# Side-chain swaps in a minibinder against an isochorismatase-like protein

The target was an isochorismatase-like domain-containing protein from Streptosporangiaceae. Its binding site consisted mostly of loops, in which prolines, glycines and aromatic residues lay among several acidic side chains.

Target sequence: MSPVLLLVDVQRNMLQPPEPVPEAETVSAAIDTLLKRARATGIPVIFVRNNGGEGDPDAPGTPGWELVHEVLPGEHVIDKHSPSAFAGTGLAWLLPPTASVVVAGMQSEWCVRETSLAAVEHGHSVTLVRGAHATYDGDEPAAVISGKVEAELTAAGVRVATPSELF

Starting sequence of the 64-residue minibinder: MYERTPEERRRLLYFLHRFVREFRWKHGGNERAMAEVEAAVREAEENGSLEEAKEYLWAFRRRF

Predicted structure:
Amino acid sequence: MSPVLLLVDVQRNMLQPPEPVPEAETVSAAIDTLLKRARATGIPVIFVRNNGGEGDPDAPGTPGWELVHEVLPGEHVIDKHSPSAFAGTGLAWLLPPTASVVVAGMQSEWCVRETSLAAVEHGHSVTLVRGAHATYDGDEPAAVISGKVEAELTAAGVRVATPSELF
Amino acid sequence: MYERTPEERRRLLYFLHRFVREFRWKHGGNERAMAEVEAAVREAEENGSLEEAKEYLWAFRRRF
Repeated sequence: MSPVLLLVDVQRNMLQPPEPVPEAETVSAAIDTLLKRARATGIPVIFVRNNGGEGDPDAPGTPGWELVHEVLPGEHVIDKHSPSAFAGTGLAWLLPPTASVVVAGMQSEWCVRETSLAAVEHGHSVTLVRGAHATYDGDEPAAVISGKVEAELTAAGVRVATPSELF
Repeated sequence: MYERTPEERRRLLYFLHRFVREFRWKHGGNERAMAEVEAAVREAEENGSLEEAKEYLWAFRRRF
């Protein structure tokens, strides 16, 4: 199966001031590495962009809504309005019937988790990239939350890999 | 006199709006709770009580 890189909600509101995720620097570096390698090896890239409501950090047309990365010719943007990138979008049409989906982005316990589970339900082989997904602090520190998501997704059949293992 | 900076204000607003969205994802079917959360954020934006709203909502979420 040929892989596809799926970048979930890699948008300025979560990686840049005034309120980046605590791990913004390290997760940005990991995502940059994945993206660079995917492009160098001809791996398709799909950018998932979340669209918030009025006043939200990712409200369309605001700086926080913008994707961090420039989208190149041949790459795709999927706009979503709920946690799963499959819900109400054309994502399933962009993927082969059984694809190898490599997932990175934010937030670990929300859009990353929901999209990864949905991809498994669609019959895809799913890989979550350790260090390339992040979230905010909650009742637990962000890193603990992200680690728990990795364990949950592993139990659901998702493979966890490091950036150095990919592309 | 202590005064909230524009950056502190934006950080608090980002927190409150993310809180509302995440609460809706988790508990959106609870119309009463949603109305209370949304009203608290709206009132805080109108009267500047952003930190108080954050503290209130942080405690409020534990009821769920």

The binder's first helix supplied most of the starting interface, reaching from target Pro18, past the loop around Pro57, to Pro83 and Trp110. Its third helix met target Gly138 and Asp139. All structures and effects on binding were computed rather than measured.

## Glu22→Leu

The binder was changed by Glu22→Leu in the first helix, and what followed for predicted binding was severe impairment. Glu22 had hydrogen-bonded to target Gln107 and rested against Trp110. Leucine cannot form that bond, which may explain why the mutant could not be placed reliably on the target.

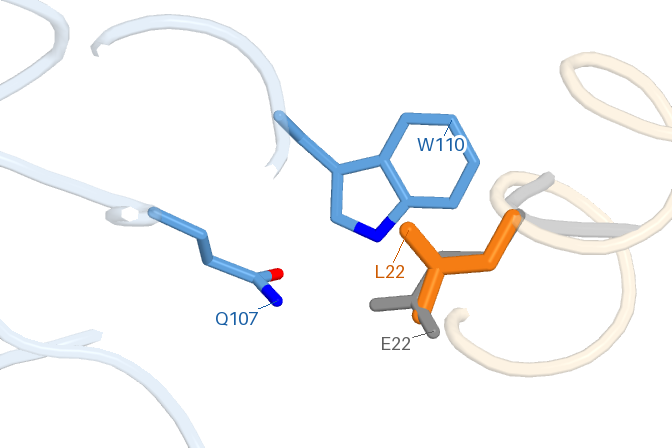
Glu22→Leu laid onto the earlier pose, with the old side chain in gray, the new one in orange, and target Gln107 and Trp110 in blue. Throughout, dashed lines are the polar contacts of just the one model drawn; the description keeps to bonds found in a majority of the models.

## Met1→Arg

The Met1→Arg mutant's engagement with the target was predicted to remain steady. Neither side chain made a lasting contact from the binder's amino terminus. Binder Arg11 lost its hydrogen bond to the backbone of target Pro18 at no evident cost, and the swap was not kept.

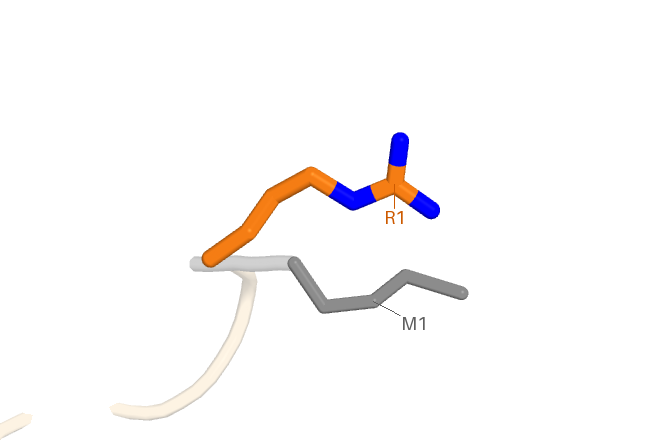
Met1→Arg, with no target residue near enough to be drawn.

## Arg18→Leu

In the Arg18→Leu mutant, the modelled interaction was greatly weakened. From the first helix, Arg18 had hydrogen-bonded to target Tyr136 and to both the side chain and backbone of Asn13, while lying against Pro57 and Tyr136. Leucine, shorter and nonpolar, kept only the packing against Tyr136. The binder shifted, and its Arg10, Arg11 and Tyr14 lost contact with target Pro18.

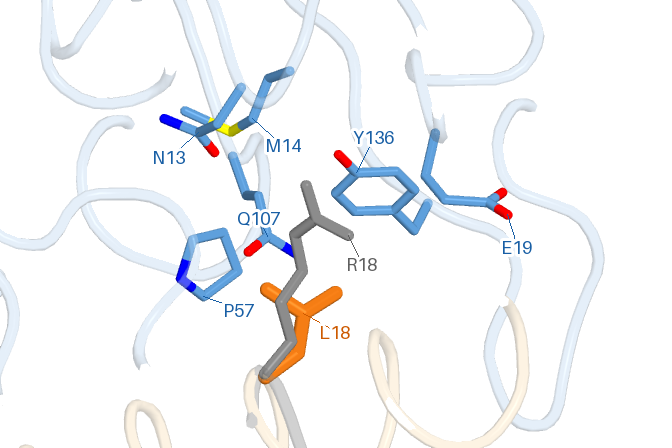
Arg18→Leu among target Asn13, Pro57 and Tyr136.

## Tyr14→His

The Tyr14→His swap in the first helix brought a large impairment of predicted binding. Tyrosine had lain against target Asn13, Pro18, Glu19 and Pro57. Histidine retained the last three and hydrogen-bonded to the Asn13 backbone, but binder Arg18 lost its own bonds to Asn13. That loss, together with a more polar ring between the prolines, may have outweighed a new salt bridge from binder Arg24 to target Asp56.

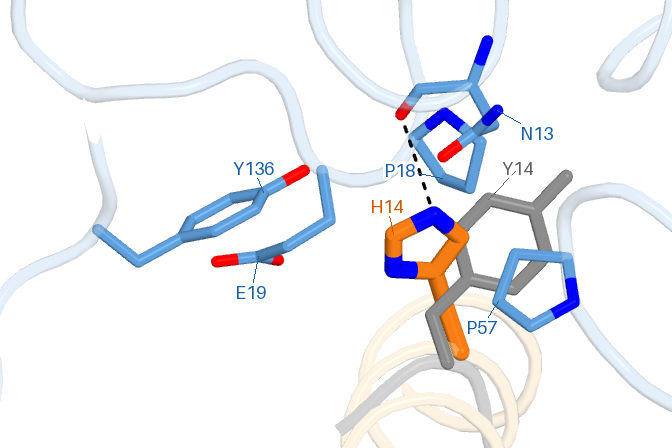
Tyr14→His beside target Asn13, Pro18, Glu19 and Pro57.

## Tyr14→Gln

The Tyr14→Gln mutant's engagement was predicted to fade. Glutamine still reached target Pro18 and Pro57, but not Asn13 or Glu19, and binder Arg11 and Arg18 lost their hydrogen bonds to the target backbone. A polar amide was probably a poor partner for the hydrocarbon rings of proline.

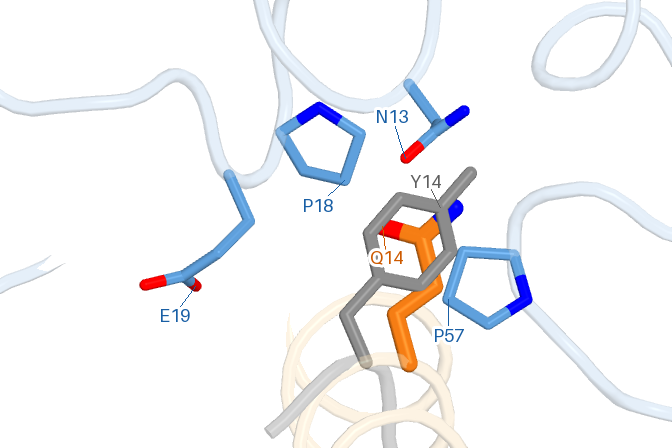
Tyr14→Gln with target Asn13, Pro18, Glu19 and Pro57.

## Trp25→Leu

In the Trp25→Leu mutant, the computed interaction was weakened. Trp25, late in the first helix, had packed against target Pro83 and Trp110, whereas leucine met Pro83 and Cys111. Binder Arg21 gained a salt bridge to target Asp9, but binder His17 lost its contacts with target Gly55 and Asp56. The broad indole ring appeared better suited to spanning Pro83 and Trp110.

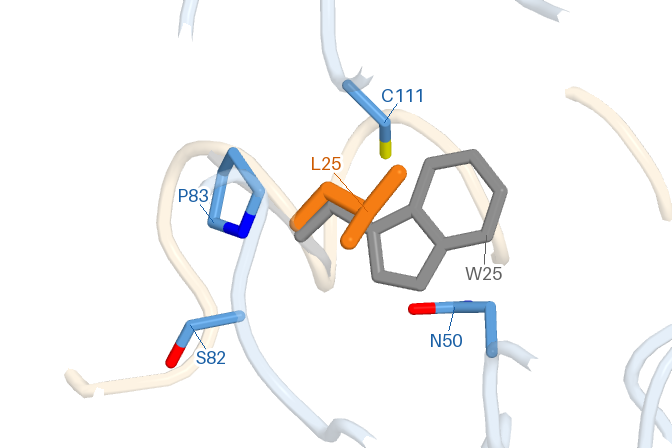
Trp25→Leu near target Pro83 and Cys111, with the old binder laid onto the new pose.

## Arg18→His

When the binder was changed by Arg18→His, predicted binding was heavily impaired. No dependable binding geometry emerged. Although histidine can form hydrogen bonds, it probably lacked the reach that let arginine link target Asn13 and Tyr136.

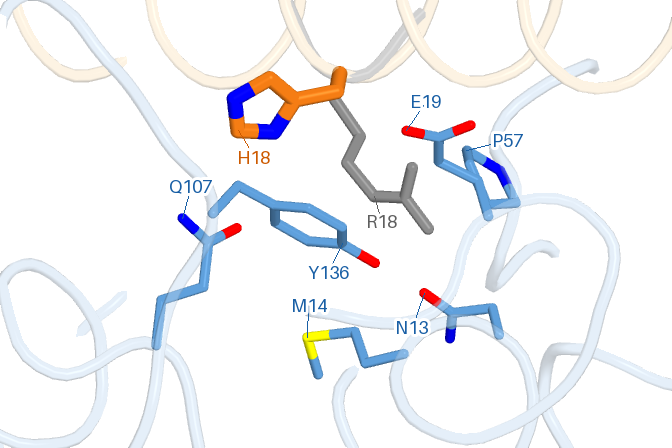
Arg18→His laid onto the earlier pose, near target Asn13, Pro57 and Tyr136.

## Arg10→Leu

The Arg10→Leu mutant's engagement was predicted to intensify. Both side chains lay against target Pro18 from early in the first helix. Leucine plausibly offered that ring a better nonpolar surface, although the contacts alone did not explain the gain: binder Tyr14 lost touch with target Glu19, and binder Arg62 lost its salt bridge to target Asp139. This mutant became the best design so far, and Leu10 was carried forward.

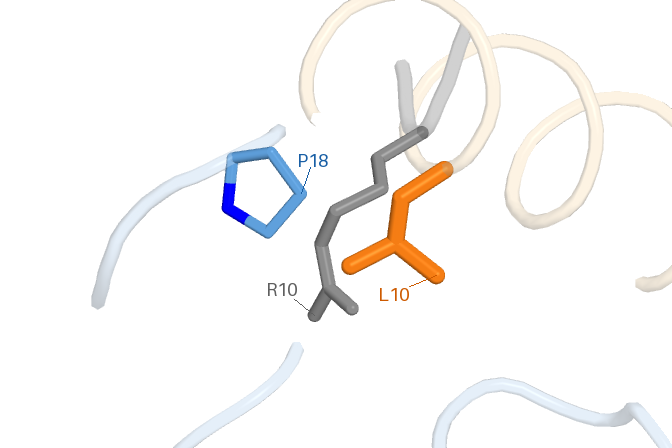
Arg10→Leu against target Pro18.

## Arg18→Leu on the Leu10 background

With Arg18→Leu added to the Leu10 design, the modelled interaction was greatly weakened. Here Arg18 had formed a salt bridge with target Glu19 as well as its bonds to Asn13 and Tyr136, and leucine again kept only packing against Tyr136. New links from binder Arg11 to target Glu19 and from binder His17 to the backbone of target Gly55 evidently did not compensate.

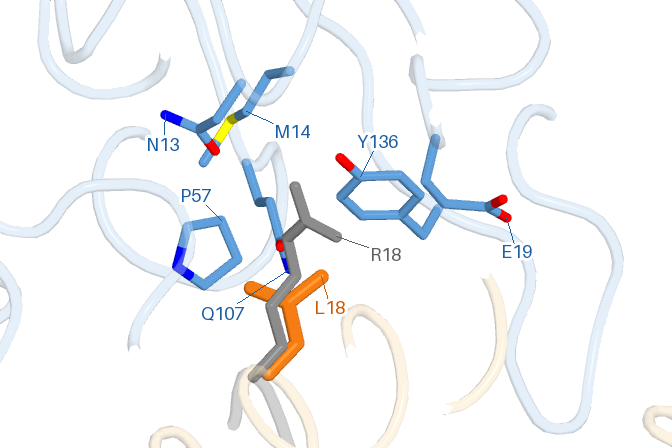
Arg18→Leu with target Asn13, Glu19, Pro57 and Tyr136.

## Arg21→Asn

The Arg21→Asn swap in the first helix was followed by a large loss of predicted binding. Arginine had formed salt bridges with target Asp56 and Asp58, while asparagine managed only a hydrogen bond to Asp56. Binder Glu22 gained a bond to target Trp110, yet the acidic loop seemed to need a long, positively charged partner.

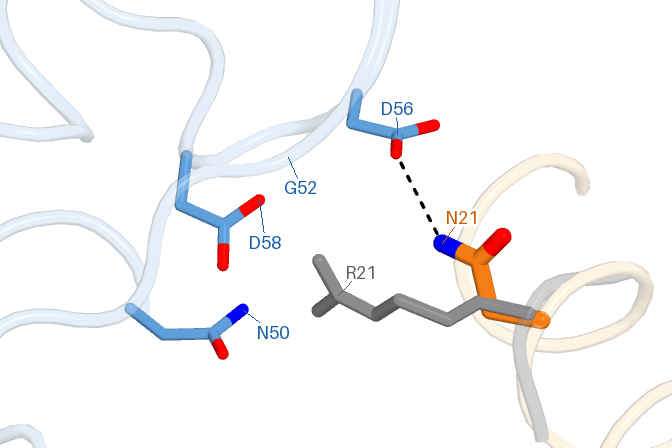
Arg21→Asn facing target Asn50, Gly52, Asp56 and Asp58.

## Glu22→Ala

The Glu22→Ala mutant's engagement was predicted to fade sharply. The hydrogen bond to target Gln107 and the contact with Trp110 disappeared, and alanine merely grazed Gly55, Asp56 and Pro57. Since small and large nonpolar replacements both fared badly, the carboxylate probably helped to position the helix.

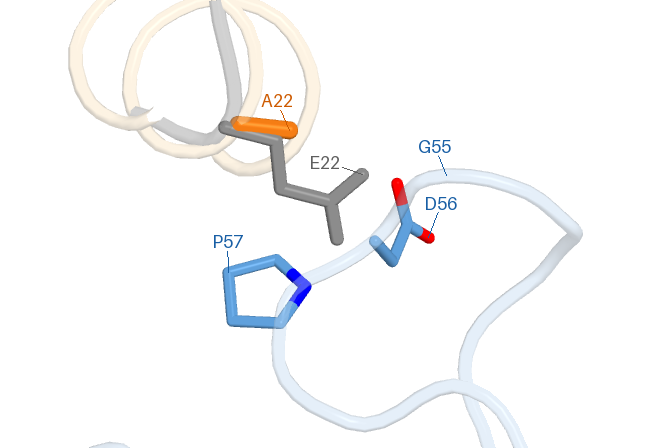
Glu22→Ala near target Gly55, Asp56 and Pro57, with the old binder laid onto the new pose.

## His17→Tyr

In the His17→Tyr mutant, the computed interaction was weakened. His17, in the first helix, had rested on target Gly55 and Asp56 and hydrogen-bonded to the latter. Tyrosine touched only Gly55, suggesting that its larger ring could not present a donor to Asp56. Binder Arg62 regained its salt bridge to target Asp139 without making up the difference.

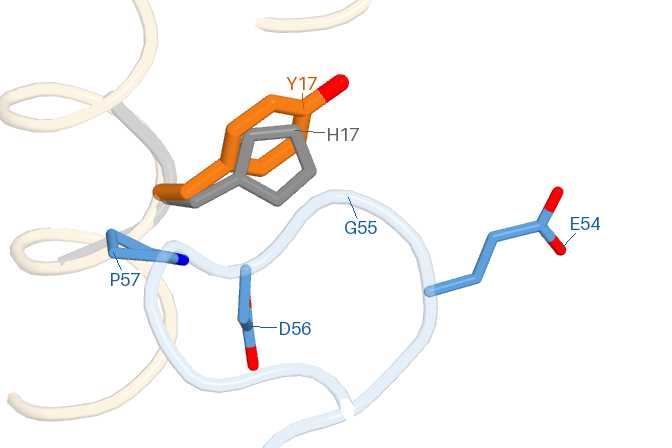
His17→Tyr alongside target Glu54, Gly55, Asp56 and Pro57.

## Arg18→Tyr

The binder was changed by Arg18→Tyr, and predicted binding suffered severely. Its position on the target became uncertain. A rigid, neutral phenol presumably could reproduce neither arginine's hydrogen bonds to target Asn13 and Tyr136 nor its charge pairing with Glu19.

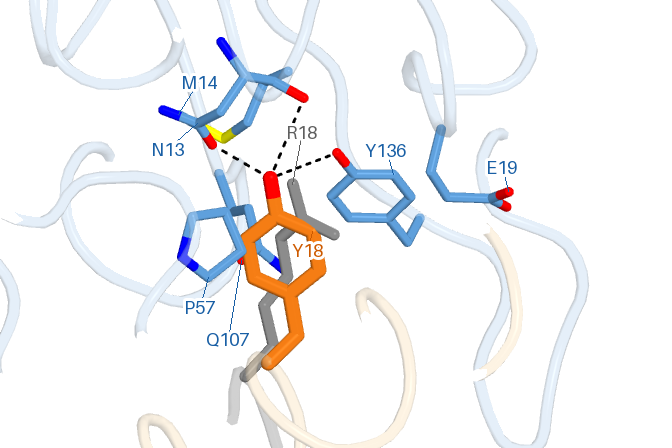
Arg18→Tyr laid onto the earlier pose, among target Asn13, Glu19, Pro57 and Tyr136.

## Trp25→Arg

The Trp25→Arg mutant's engagement was predicted to decline. The binder adopted a different pose, in which arginine formed a salt bridge with target Glu19 instead of covering Pro83 and Trp110. As with leucine, the result suggested that this patch preferred a large aromatic face.

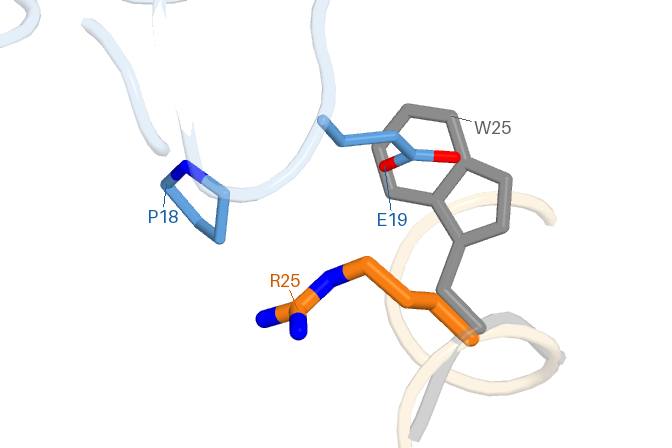
Trp25→Arg near target Pro18 and Glu19, with the old binder laid onto the new pose.

## Tyr14→Leu

In the Tyr14→Leu mutant, the modelled interaction was strengthened. Leucine preserved tyrosine's packing against target Pro18 and Pro57, while binder Arg11 and Lys54 gained salt bridges to target Glu19. At target Asp139, binder Arg62 gained a contact and binder Arg61 lost its salt bridge.

Unlike the polar histidine and glutamine tried on the starting design, a compact hydrocarbon may have suited the prolines while leaving Glu19 accessible. The Arg10→Leu/Tyr14→Leu mutant became the best design so far and was carried forward.

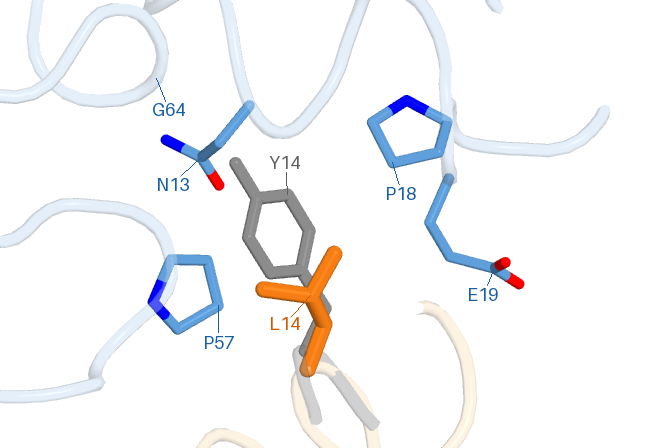
Tyr14→Leu with target Asn13, Pro18, Glu19 and Pro57.

## Trp58→Phe

The Trp58→Phe swap in the third helix had no net effect on predicted binding. Tryptophan had lain across target Asp137 and Gly138, and phenylalanine retained only Gly138. The smaller ring apparently sufficed against this loop, but the swap was not adopted.

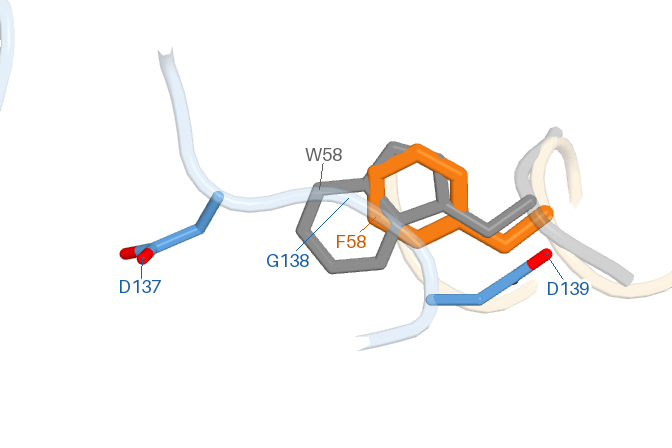
Trp58→Phe beside target Asp137, Gly138 and Asp139.

## His17→Arg

The His17→Arg mutant's engagement was predicted to fall steeply. Despite its charge, arginine lay against target Gly55 and Pro57 and gave up histidine's bond to Asp56. Salt bridges from binder Arg21 to target Asp56 and from binder Arg11 and Lys54 to target Glu19 also vanished, although binder Arg61 recovered its bridge to target Asp139. As with tyrosine, a longer side chain seemed to fit this loop poorly.

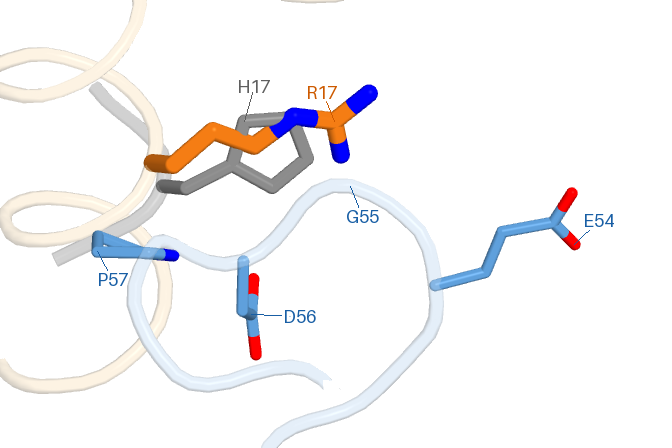
His17→Arg alongside target Glu54, Gly55, Asp56 and Pro57.

## The final design and the target's preferences

The best design overall was Arg10→Leu/Tyr14→Leu. It was predicted to bind far better than the starting design, and its interface was modelled with confidence.

Final sequence: MYERTPEERLRLLLFLHRFVREFRWKHGGNERAMAEVEAAVREAEENGSLEEAKEYLWAFRRRF

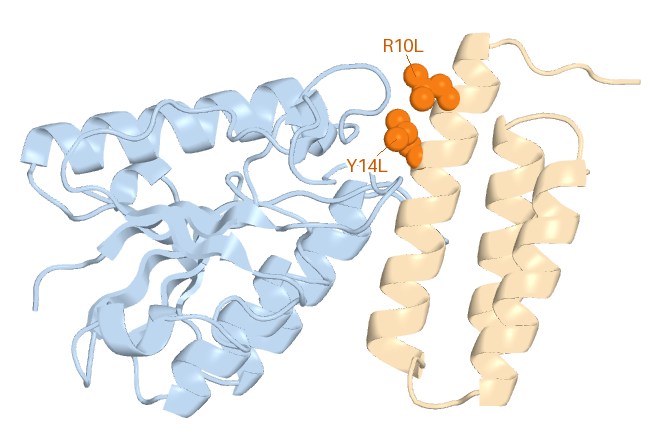
The final complex, with the target in pale blue, the binder in pale orange, and the Arg10→Leu/Tyr14→Leu side chains as orange spheres.

The predictions favored a first helix with a closely matched polar centre. Binder Arg18 bonded to target Asn13 and Tyr136, binder Arg21 paired with target Asp56 and Asp58, and binder Glu22 bonded to target Gln107. Binder His17 supplied a compact hydrogen-bonding ring against target Gly55 and Asp56.

On either side of that centre, the predictions favored nonpolar surfaces: leucine at binder position 10 against target Pro18, leucine at position 14 against Pro18 and Pro57, and tryptophan at position 25 across Pro83 and Trp110. Binder position 58 accepted either aromatic ring tested. Salt bridges from binder Arg11 and Lys54 to target Glu19, and from binder Arg62 to target Asp139, completed the interface, although no swap tested them directly.

The changes to avoid, according to the predictions, were polar replacements at binder position 14, longer side chains at 17, loss of the aromatic ring at 25 and, above all, uncharged replacements at 18, 21 or 22. Although the site was acidic, adding arginine at 17 or 25 reduced predicted binding, suggesting that positive charge helped only where the side chain also fitted.